The target is a phage associated protein from Pseudomonadota; the sequence may be one domain of it.

Target: MVEAKIFILYGAANKGKSTTLNTLFNQICWKFSKFLVFFERHGNGLDFVAVFDHEGQRIGFYSSGDNEYEVRRNLYKLYSHNCDFIFGTSRTRGGSCDAVGCYAELLHGDVNIINWCEKFEPTDEDNERAVKELFKSFKNIINEL
Starting binder, the first incumbent: MEEKVKKLIEKAQKLKTLEEIEKEIREFVKDYSADEIQEVYDTVKEIGKSEDSNSDPPTGPIALKFLEFLIEERKEEEAAQ

Folding the sequences together gives this model.
């Protein structure tokens, strides 16, 4: 079984992807902000890129992934920070998710390292489900040194 | 203390980078003792407990990172006197 290294929350633009990623990042920061080594607000401040360093493992985050340009820009920024793991967003289809696939193939030789988490509805219930799933993934990364 | 800390958080929320936020936190506590920085830390945590946090990228948790470091740094300085 290939261990996932890229965790993507995907769905249509109005399904609450950015809100879910922000909630996840908030929850992580309340417990683990001491590991935060890079943070940058983008756009009007609603989006971000961030990097945690936990015992030499670098875990990157980006929230804006509605088009190919955003995803490519964010992935290359995280690459420049030597991220071993990435949490981000994309659309269900098109350039944004294709860019994630290209990144996985070019840098890891394998698209199977992508864990796809679907966002179904812009409800608090669906947000909480996705946050719990992704937070569990984050905790597993930190506990597996 | 709470009103001053809320204003600090509001100001830092407008900052774009980790380095800018750090500078603001360091300036805020530059003349504080370790005990006073601990009070700021606790106040940030209390503000965070009372707010619904599913909105913008967080400033409070990021501030805690710097406050924790500064508390330890200041304690060592005070112990070395």
């Amino acid at each position: 079984m290939v261990e996932a290294k890229i965790f993507i929350l995907y769905g249509a633009a109005n399904k609450g992807k950015s809100t879910t990623l922000n909630t996840l990042f908030n929850q992580i920061c309340w417990k683990f902000s001491k590991f935060l080594v890079f943070f940058e607000r983008h756009g009007n401040g609603l989006d971000f890129v961030a990097v945690f360093d936990h015992e030499g493992q670098r875990i990157g985050f980006y929230s804006s992934g509605d088009n190919e340009y955003e995803v490519r820009r964010n992935l290359y920024k995280l690459y420049s920070h030597n991220c071993d793991f990435i949490f981000g967003t994309s659309r269900t289809r098109g350039g944004s998710c294709d860019a994630v696939g290209c990144y996985a193939e070019l840098l890891h030789g394998d698209v199977n390292i992508i864990n796809w988490c679907e966002k179904f509805e812009p409800t608090d219930e669906d947000n909480e489900r996705a946050v719990k799933e992704l937070f569990k993934s984050f905790k597993n990364i930190i506990n597996e040194l | 203390m709470e009103e001053k800390v809320k204003k600090l958080i509001e100001k830092a929320q407008k900052l774009k980078t980790l380095e800018e936020i750090e500078k603001e936190i360091r300036e805020f506590v530059k003349d504080y003792s370790a005990d006073e920085i601990q009070e700021v830390y606790d106040t940030v945590k209390e503000i965070g407990k009372s707010e619904d946090s599913n909105s913008d990228p967080p400033t409070g948790p990021i501030a805690l990172k710097f406050l924790e470091f500064l508390i330890e740094e200041r304690k060592e300085e005070e112990a070395a006197q």

Every structure and every outcome below is computed by a model, not measured at the bench.

Q: N54 sits in the binder's loop before helix 4, and Q13 near the end of helix 1. What does the mutant Q13E/N54T do?

A: It comes out behind in the prediction, so the incumbent stays. T54 now packs against the target's T23, which N54 only grazes, and E13 keeps the backbone hydrogen bond to R41. Nearby, though, D56 loses its backbone bond to N26, and P57 loses its packing on N22 and F39. The gain at T23 may simply be too small to pay for those losses. The pair is not separated.

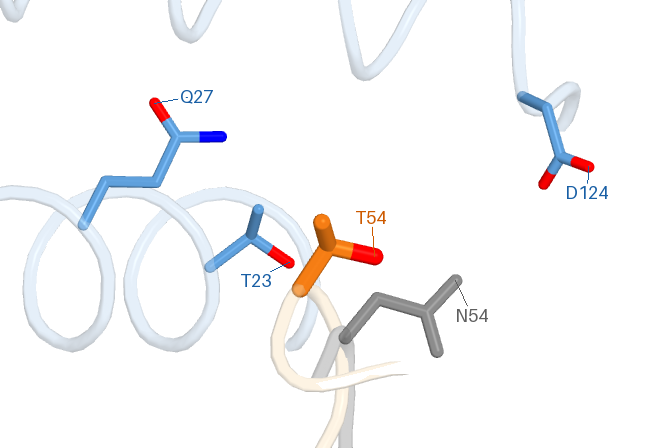
Close-up of N54T with the old side chain in gray, the new one in orange, and target residues T23, Q27 and D124 in blue. Here and below, any dashes link polar atoms that lie close in one sampled model; the discussion ignores those that don't recur across predictions.

Q: In the same loop, D56 gives a backbone hydrogen bond to the target's N26. P61, at the start of helix 4, packs on C29 and W30 and bonds through its backbone to S33. What if the mutant is D56L/P61W?

A: A large predicted loss, and neither mutation is kept. The model cannot place L56 or W61 reliably, so the old contacts of both residues are gone. Tryptophan is far bigger than proline and may not fit the same space, but the result belongs to the pair.

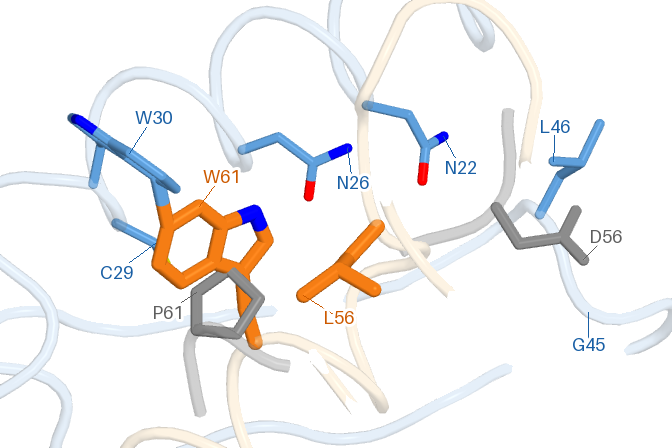
Close-up of D56L and P61W, with target residues N22, N26, C29, W30, G45 and L46.

Q: A12, on helix 1, just grazes the target's R41. What does the slightly larger valine of A12V bring?

A: The mutant is inferior by the score, and A12 remains. V12 has no steady contact with the target. The other losses lie elsewhere: L18 gives up its backbone bond with F39, and P57 gives up its packing on N22 and its backbone bond to R41. The contacts do not show how a change at position 12 leads to these.

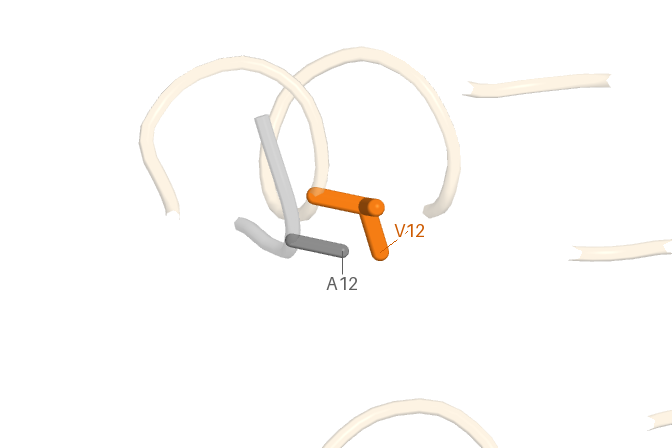
Close-up of A12V, where no target residue is close enough to be drawn.

Q: K16 lies in the loop after helix 1, its backbone bonded to the backbone of the target's R41. K45, on helix 3, grazes W30. How does K16E/K45Y fare?

A: It comes out ahead in the prediction, and both mutations are carried forward. E16 keeps the backbone bond, while Y45 now packs on W30. Binder P57 also gains packing on the target's G45 and D47. An aromatic ring beside the aromatic W30 is a plausible source of the gain, though the two mutations are not tested apart.

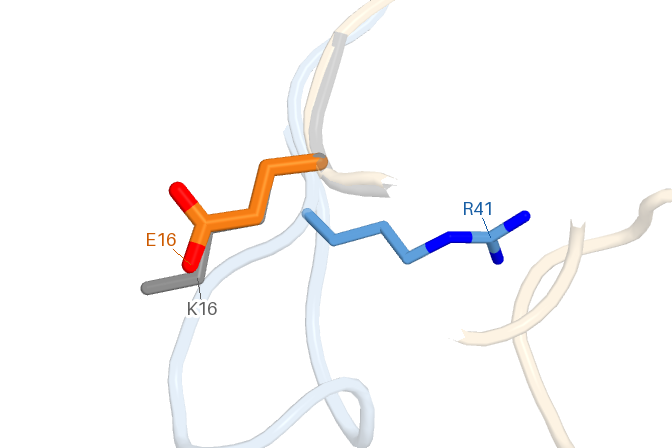
Close-up of K16E, with target residue R41.

Q: Back to P61, which packs on the target's C29 and W30. Does another small nonpolar residue serve there, as in P61V?

A: By the score this mutant is far inferior, so the proline stays. V61 is not placed reliably, and the packing and the backbone bond to S33 vanish with it. Since valine is nonpolar too, greasiness alone does not seem to be what this position needs.

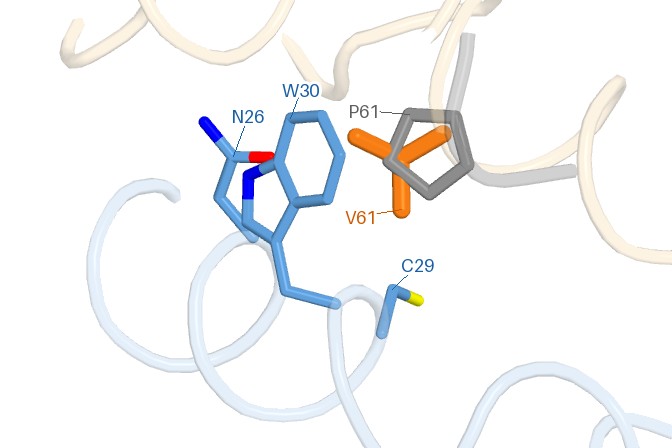
Close-up of P61V, with target residues N26, C29 and W30.

Q: What happens when the new glutamate is trimmed and the loop aspartate becomes a lysine, in E16A/D56K?

A: A predicted gain, and the mutant becomes the incumbent. A16 still makes the backbone bond with R41, as K16 and E16 do. K56 trades the backbone bond to N26 for packing on the target's L46, perhaps because lysine's longer chain reaches it. N54 now packs on T23, while P57 loses G45. Credit stays with the pair.

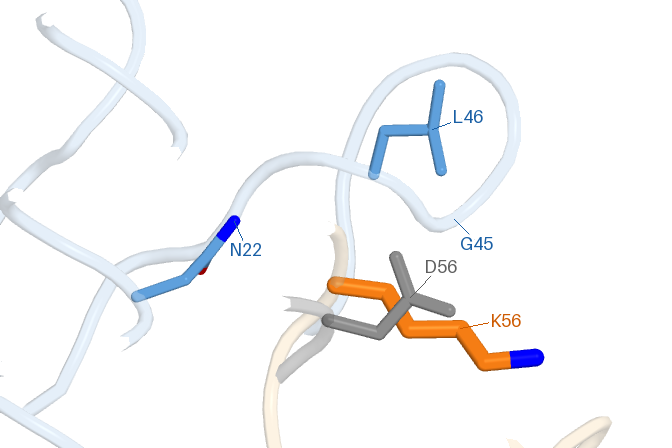
Close-up of D56K, with target residues N22, G45 and L46.

Q: L18, on helix 2, packs on the target's L36, V37, F38 and F39. L64, on helix 4, packs on W30. What does L18K/L64Y do?

A: It comes out far behind in the prediction and is dropped. K18 keeps its backbone bond with F39 but packs only on L36, and Y64 still packs on W30. K65 loses both its side-chain bond to the backbone of L36 and its packing there. A charged lysine probably suits this greasy patch poorly, though L64Y may share the blame.

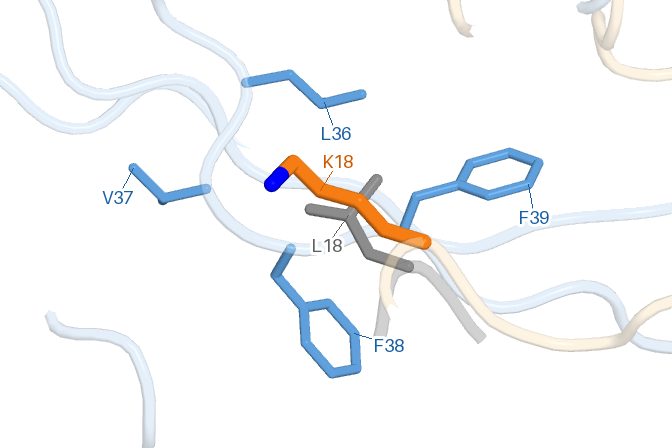
Close-up of L18K, with target residues L36, V37, F38 and F39.

Q: Suppose A12 grows to leucine while position 56 returns to aspartate: A12L/K56D?

A: Large again, the predicted loss leaves the incumbent in place. L12 grazes R41 just as A12 does. D56 only brushes the target's N22 and L46, where K56 packs on L46, and S55 loses its backbone bond to N22. The shorter aspartate may reach L46 less well, but this mutant alone cannot divide the loss.

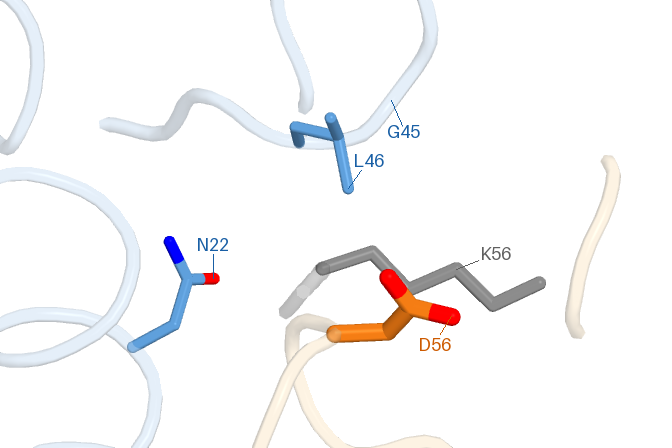
Close-up of K56D, with target residues N22, G45 and L46.

Q: D52, at the end of helix 3, has no steady contact with the target. Does one step up in length, with the same charge, matter in D52E?

A: It does: the mutant is superior by the score, and E52 is carried forward. E52 itself barely reaches the target's N26. The clearer change is at N54, whose backbone gains hydrogen bonds to T23, one of them backbone to backbone. Why the longer side chain would favor those bonds is not visible in the contacts.

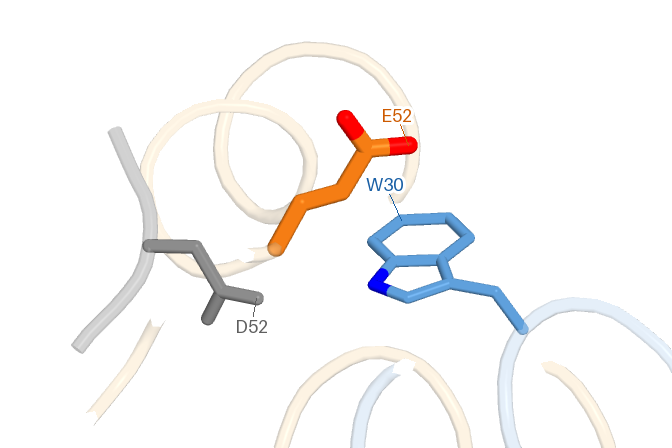
Close-up of D52E, the old binder laid onto the new pose, with target residue W30.

Q: In the incumbent, K56 packs on L46 and its backbone bonds to N26. L15, in the loop after helix 1, bonds through its backbone to R41. What of L15E/K56R?

A: This one comes out behind in the prediction, and neither mutation is kept. E15 holds the bond to R41, and R56 still packs on L46 but loses the bond to N26. N54 loses its new backbone bonds to T23, and P58 its packing on C29. Arginine is long and positive like lysine, so those traits alone do not appear to secure the loop.

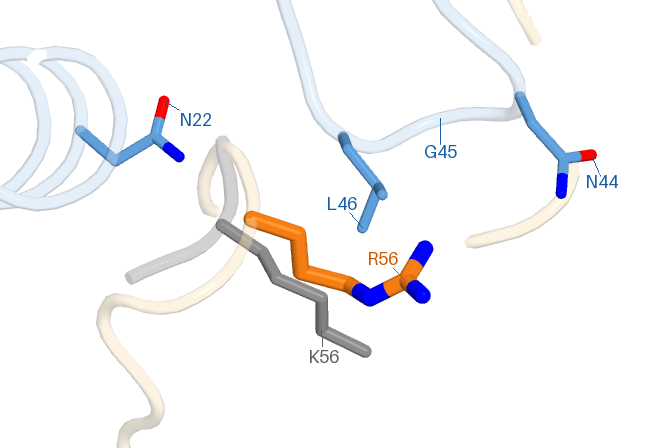
Close-up of K56R, with target residues N22, N44, G45 and L46.

Q: P58 packs on the target's F25, N26 and C29, with a backbone bond to R41. Can a bulkier nonpolar residue take over, as in P58I?

A: Not in the model, which gives a large predicted loss; P58 stays. I58 keeps F25 and N26 but swaps C29 for F39, and its backbone bonds to N26 instead of R41. N54 loses its backbone-to-backbone bond with T23, S55 its bond to N22, and K56 its packing on L46. The larger side chain perhaps does not fit without shifting the loop.

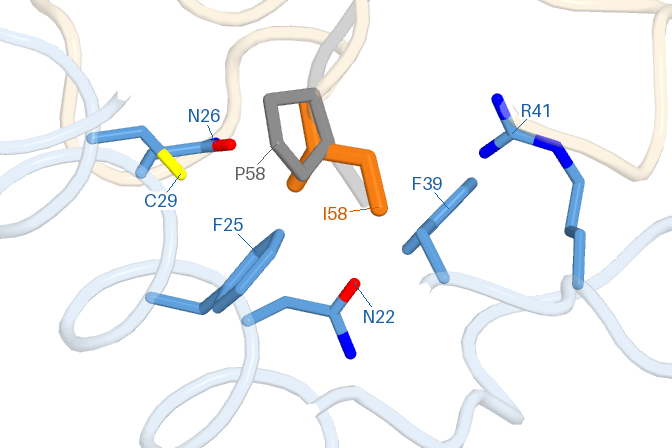
Close-up of P58I, with target residues N22, F25, N26, C29, F39 and R41.

Q: P57 packs on the target's N22, F39, G45, L46, D47 and F48, and its backbone bonds to R41. What does E52Q/P57H change?

A: The mutant is far inferior by the score, so E52 and P57 remain. Q52 gains packing on W30 and K56 on T19, yet H57 merely grazes N26 and R41. Q13 and L15 lose their backbone bonds to R41, and N54 one of its bonds to T23. Polar histidine is likely a poor match for a site lined by F39, L46 and F48, though E52Q is not ruled out as a cause.

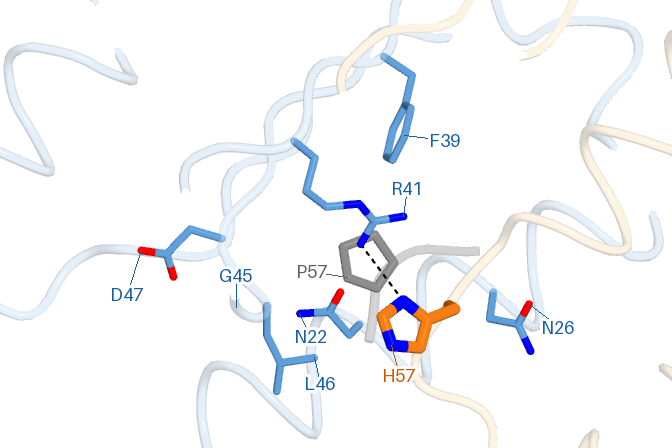
Close-up of P57H, with target residues N22, N26, F39, R41, G45, L46 and D47.

Q: Two lysines face the target: K49, on helix 3, packs on W30, and K65, on helix 4, packs on S33 and L36 and bonds by its side chain to the backbone of L36. What about K49R/K65E?

A: Far behind in the prediction, it is not adopted. R49 still packs on W30. E65 packs on S33 and K34 but loses both contacts with L36. The negative side chain does not replace lysine's bond, which may explain part of the loss.

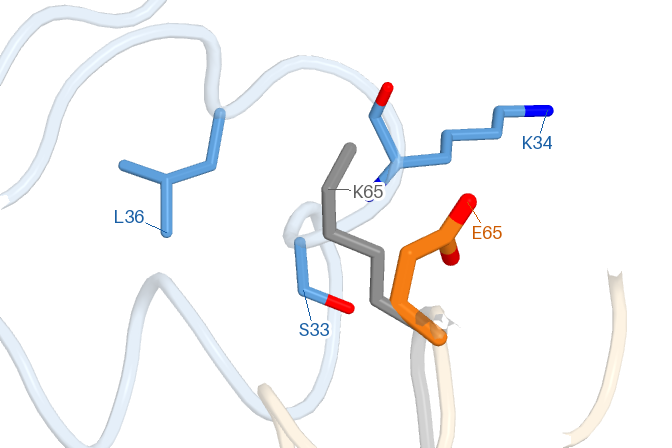
Close-up of K65E, with target residues S33, K34 and L36.

Q: And K56D by itself, with A12 left alone?

A: A large predicted loss, so K56 stays, and here the loss belongs to this mutation only. D56 gives up the backbone bond to N26 and the packing on L46, grazing just N22 and L46. N54 loses its backbone-to-backbone bond with T23. Aspartate is shorter and oppositely charged, and either trait could contribute.

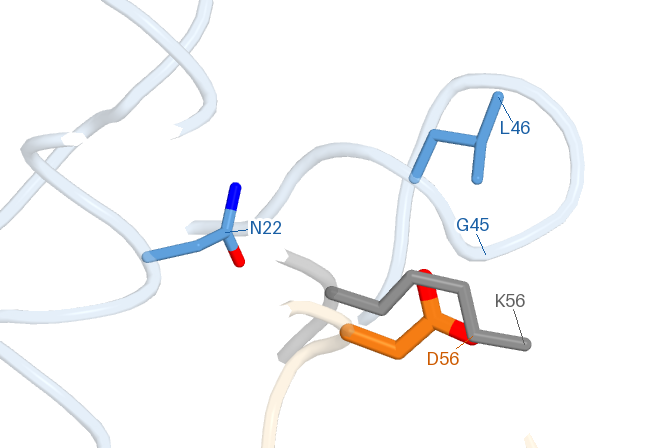
Close-up of K56D as a single mutation, with target residues N22, G45 and L46.

Q: Does K65H, tested alone, keep what the lysine does?

A: Only in part, and the mutant is inferior by the score; the lysine is retained. H65 packs on S33 and K34, but the packing on L36 and the bond to its backbone are lost. Histidine's shorter side chain may not reach as lysine's does.

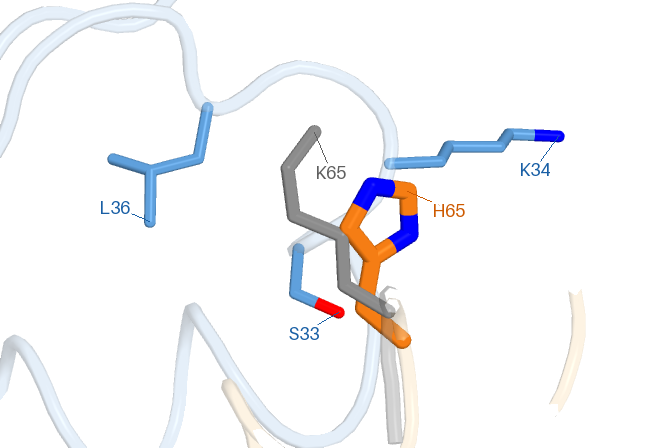
Close-up of K65H, with target residues S33, K34 and L36.

Q: What if both positions turn to plain greasy side chains, in P57I/K65V?

A: The mutant comes out far behind in the prediction, and the incumbent stands. Neither I57 nor V65 is placed reliably, so the contacts of P57 and K65 disappear. Valine has no polar group to replace lysine's bond to L36, but the pair does not show which mutation costs more.

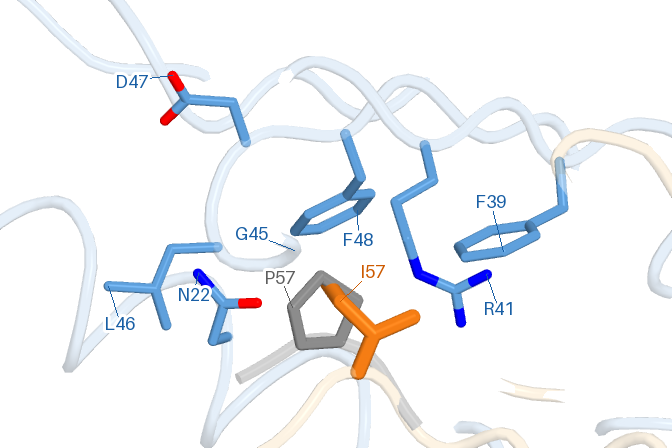
Close-up of P57I, with target residues N22, F39, R41, G45, L46, D47 and F48.

The overall best is therefore the D52E mutant, which differs from the start by K16A, K45Y, D52E and D56K and is far superior by the score.

Final binder: MEEKVKKLIEKAQKLATLEEIEKEIREFVKDYSADEIQEVYDTVYEIGKSEESNSKPPTGPIALKFLEFLIEERKEEEAAQ

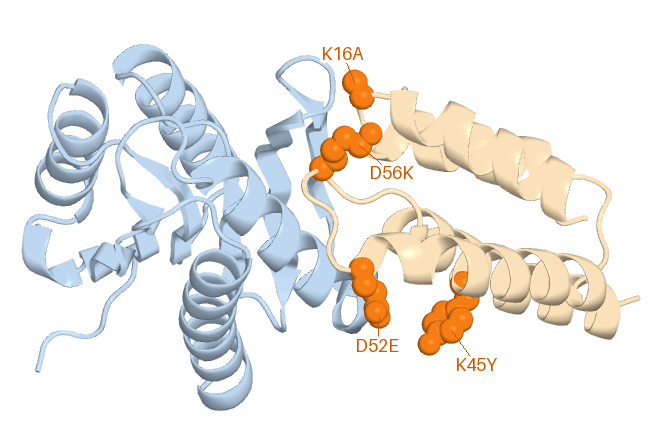
The whole final complex, target pale blue and binder pale orange, with the side chains that differ from the start as orange spheres.

Q: What, then, does this target want from a binder?

A: The predictions favor a compact, mostly nonpolar loop with greasy helix faces on either side. P57, P58 and P61 carry much of the interface, meeting N22, F25, C29, W30, F39, L46 and F48. Proline is the best residue tried at each. P58I and P61V fail alone, while the changes at P57 were tested only in pairs.

L18 fills the patch of L36, V37, F38 and F39, where a nonpolar side chain looks right and a lysine doubtful. Around W30, an aromatic Y45 is favored, with the credit shared.

Position 56 favors lysine: aspartate is clearly worse alone, and arginine is no improvement in its pair. Position 65 also wants lysine, whose side chain bonds to the backbone of L36; histidine falls short alone, and glutamate and valine do so in pairs. At position 52, glutamate beats aspartate.

R41 is met largely by the binder's backbone, so position 16 keeps its bond as lysine, glutamate or alanine. What to avoid, by these predictions, is bulk at P58, an acid at position 56, and any change that disturbs the backbone bonds of N54, S55 and K56 to T23, N22 and N26.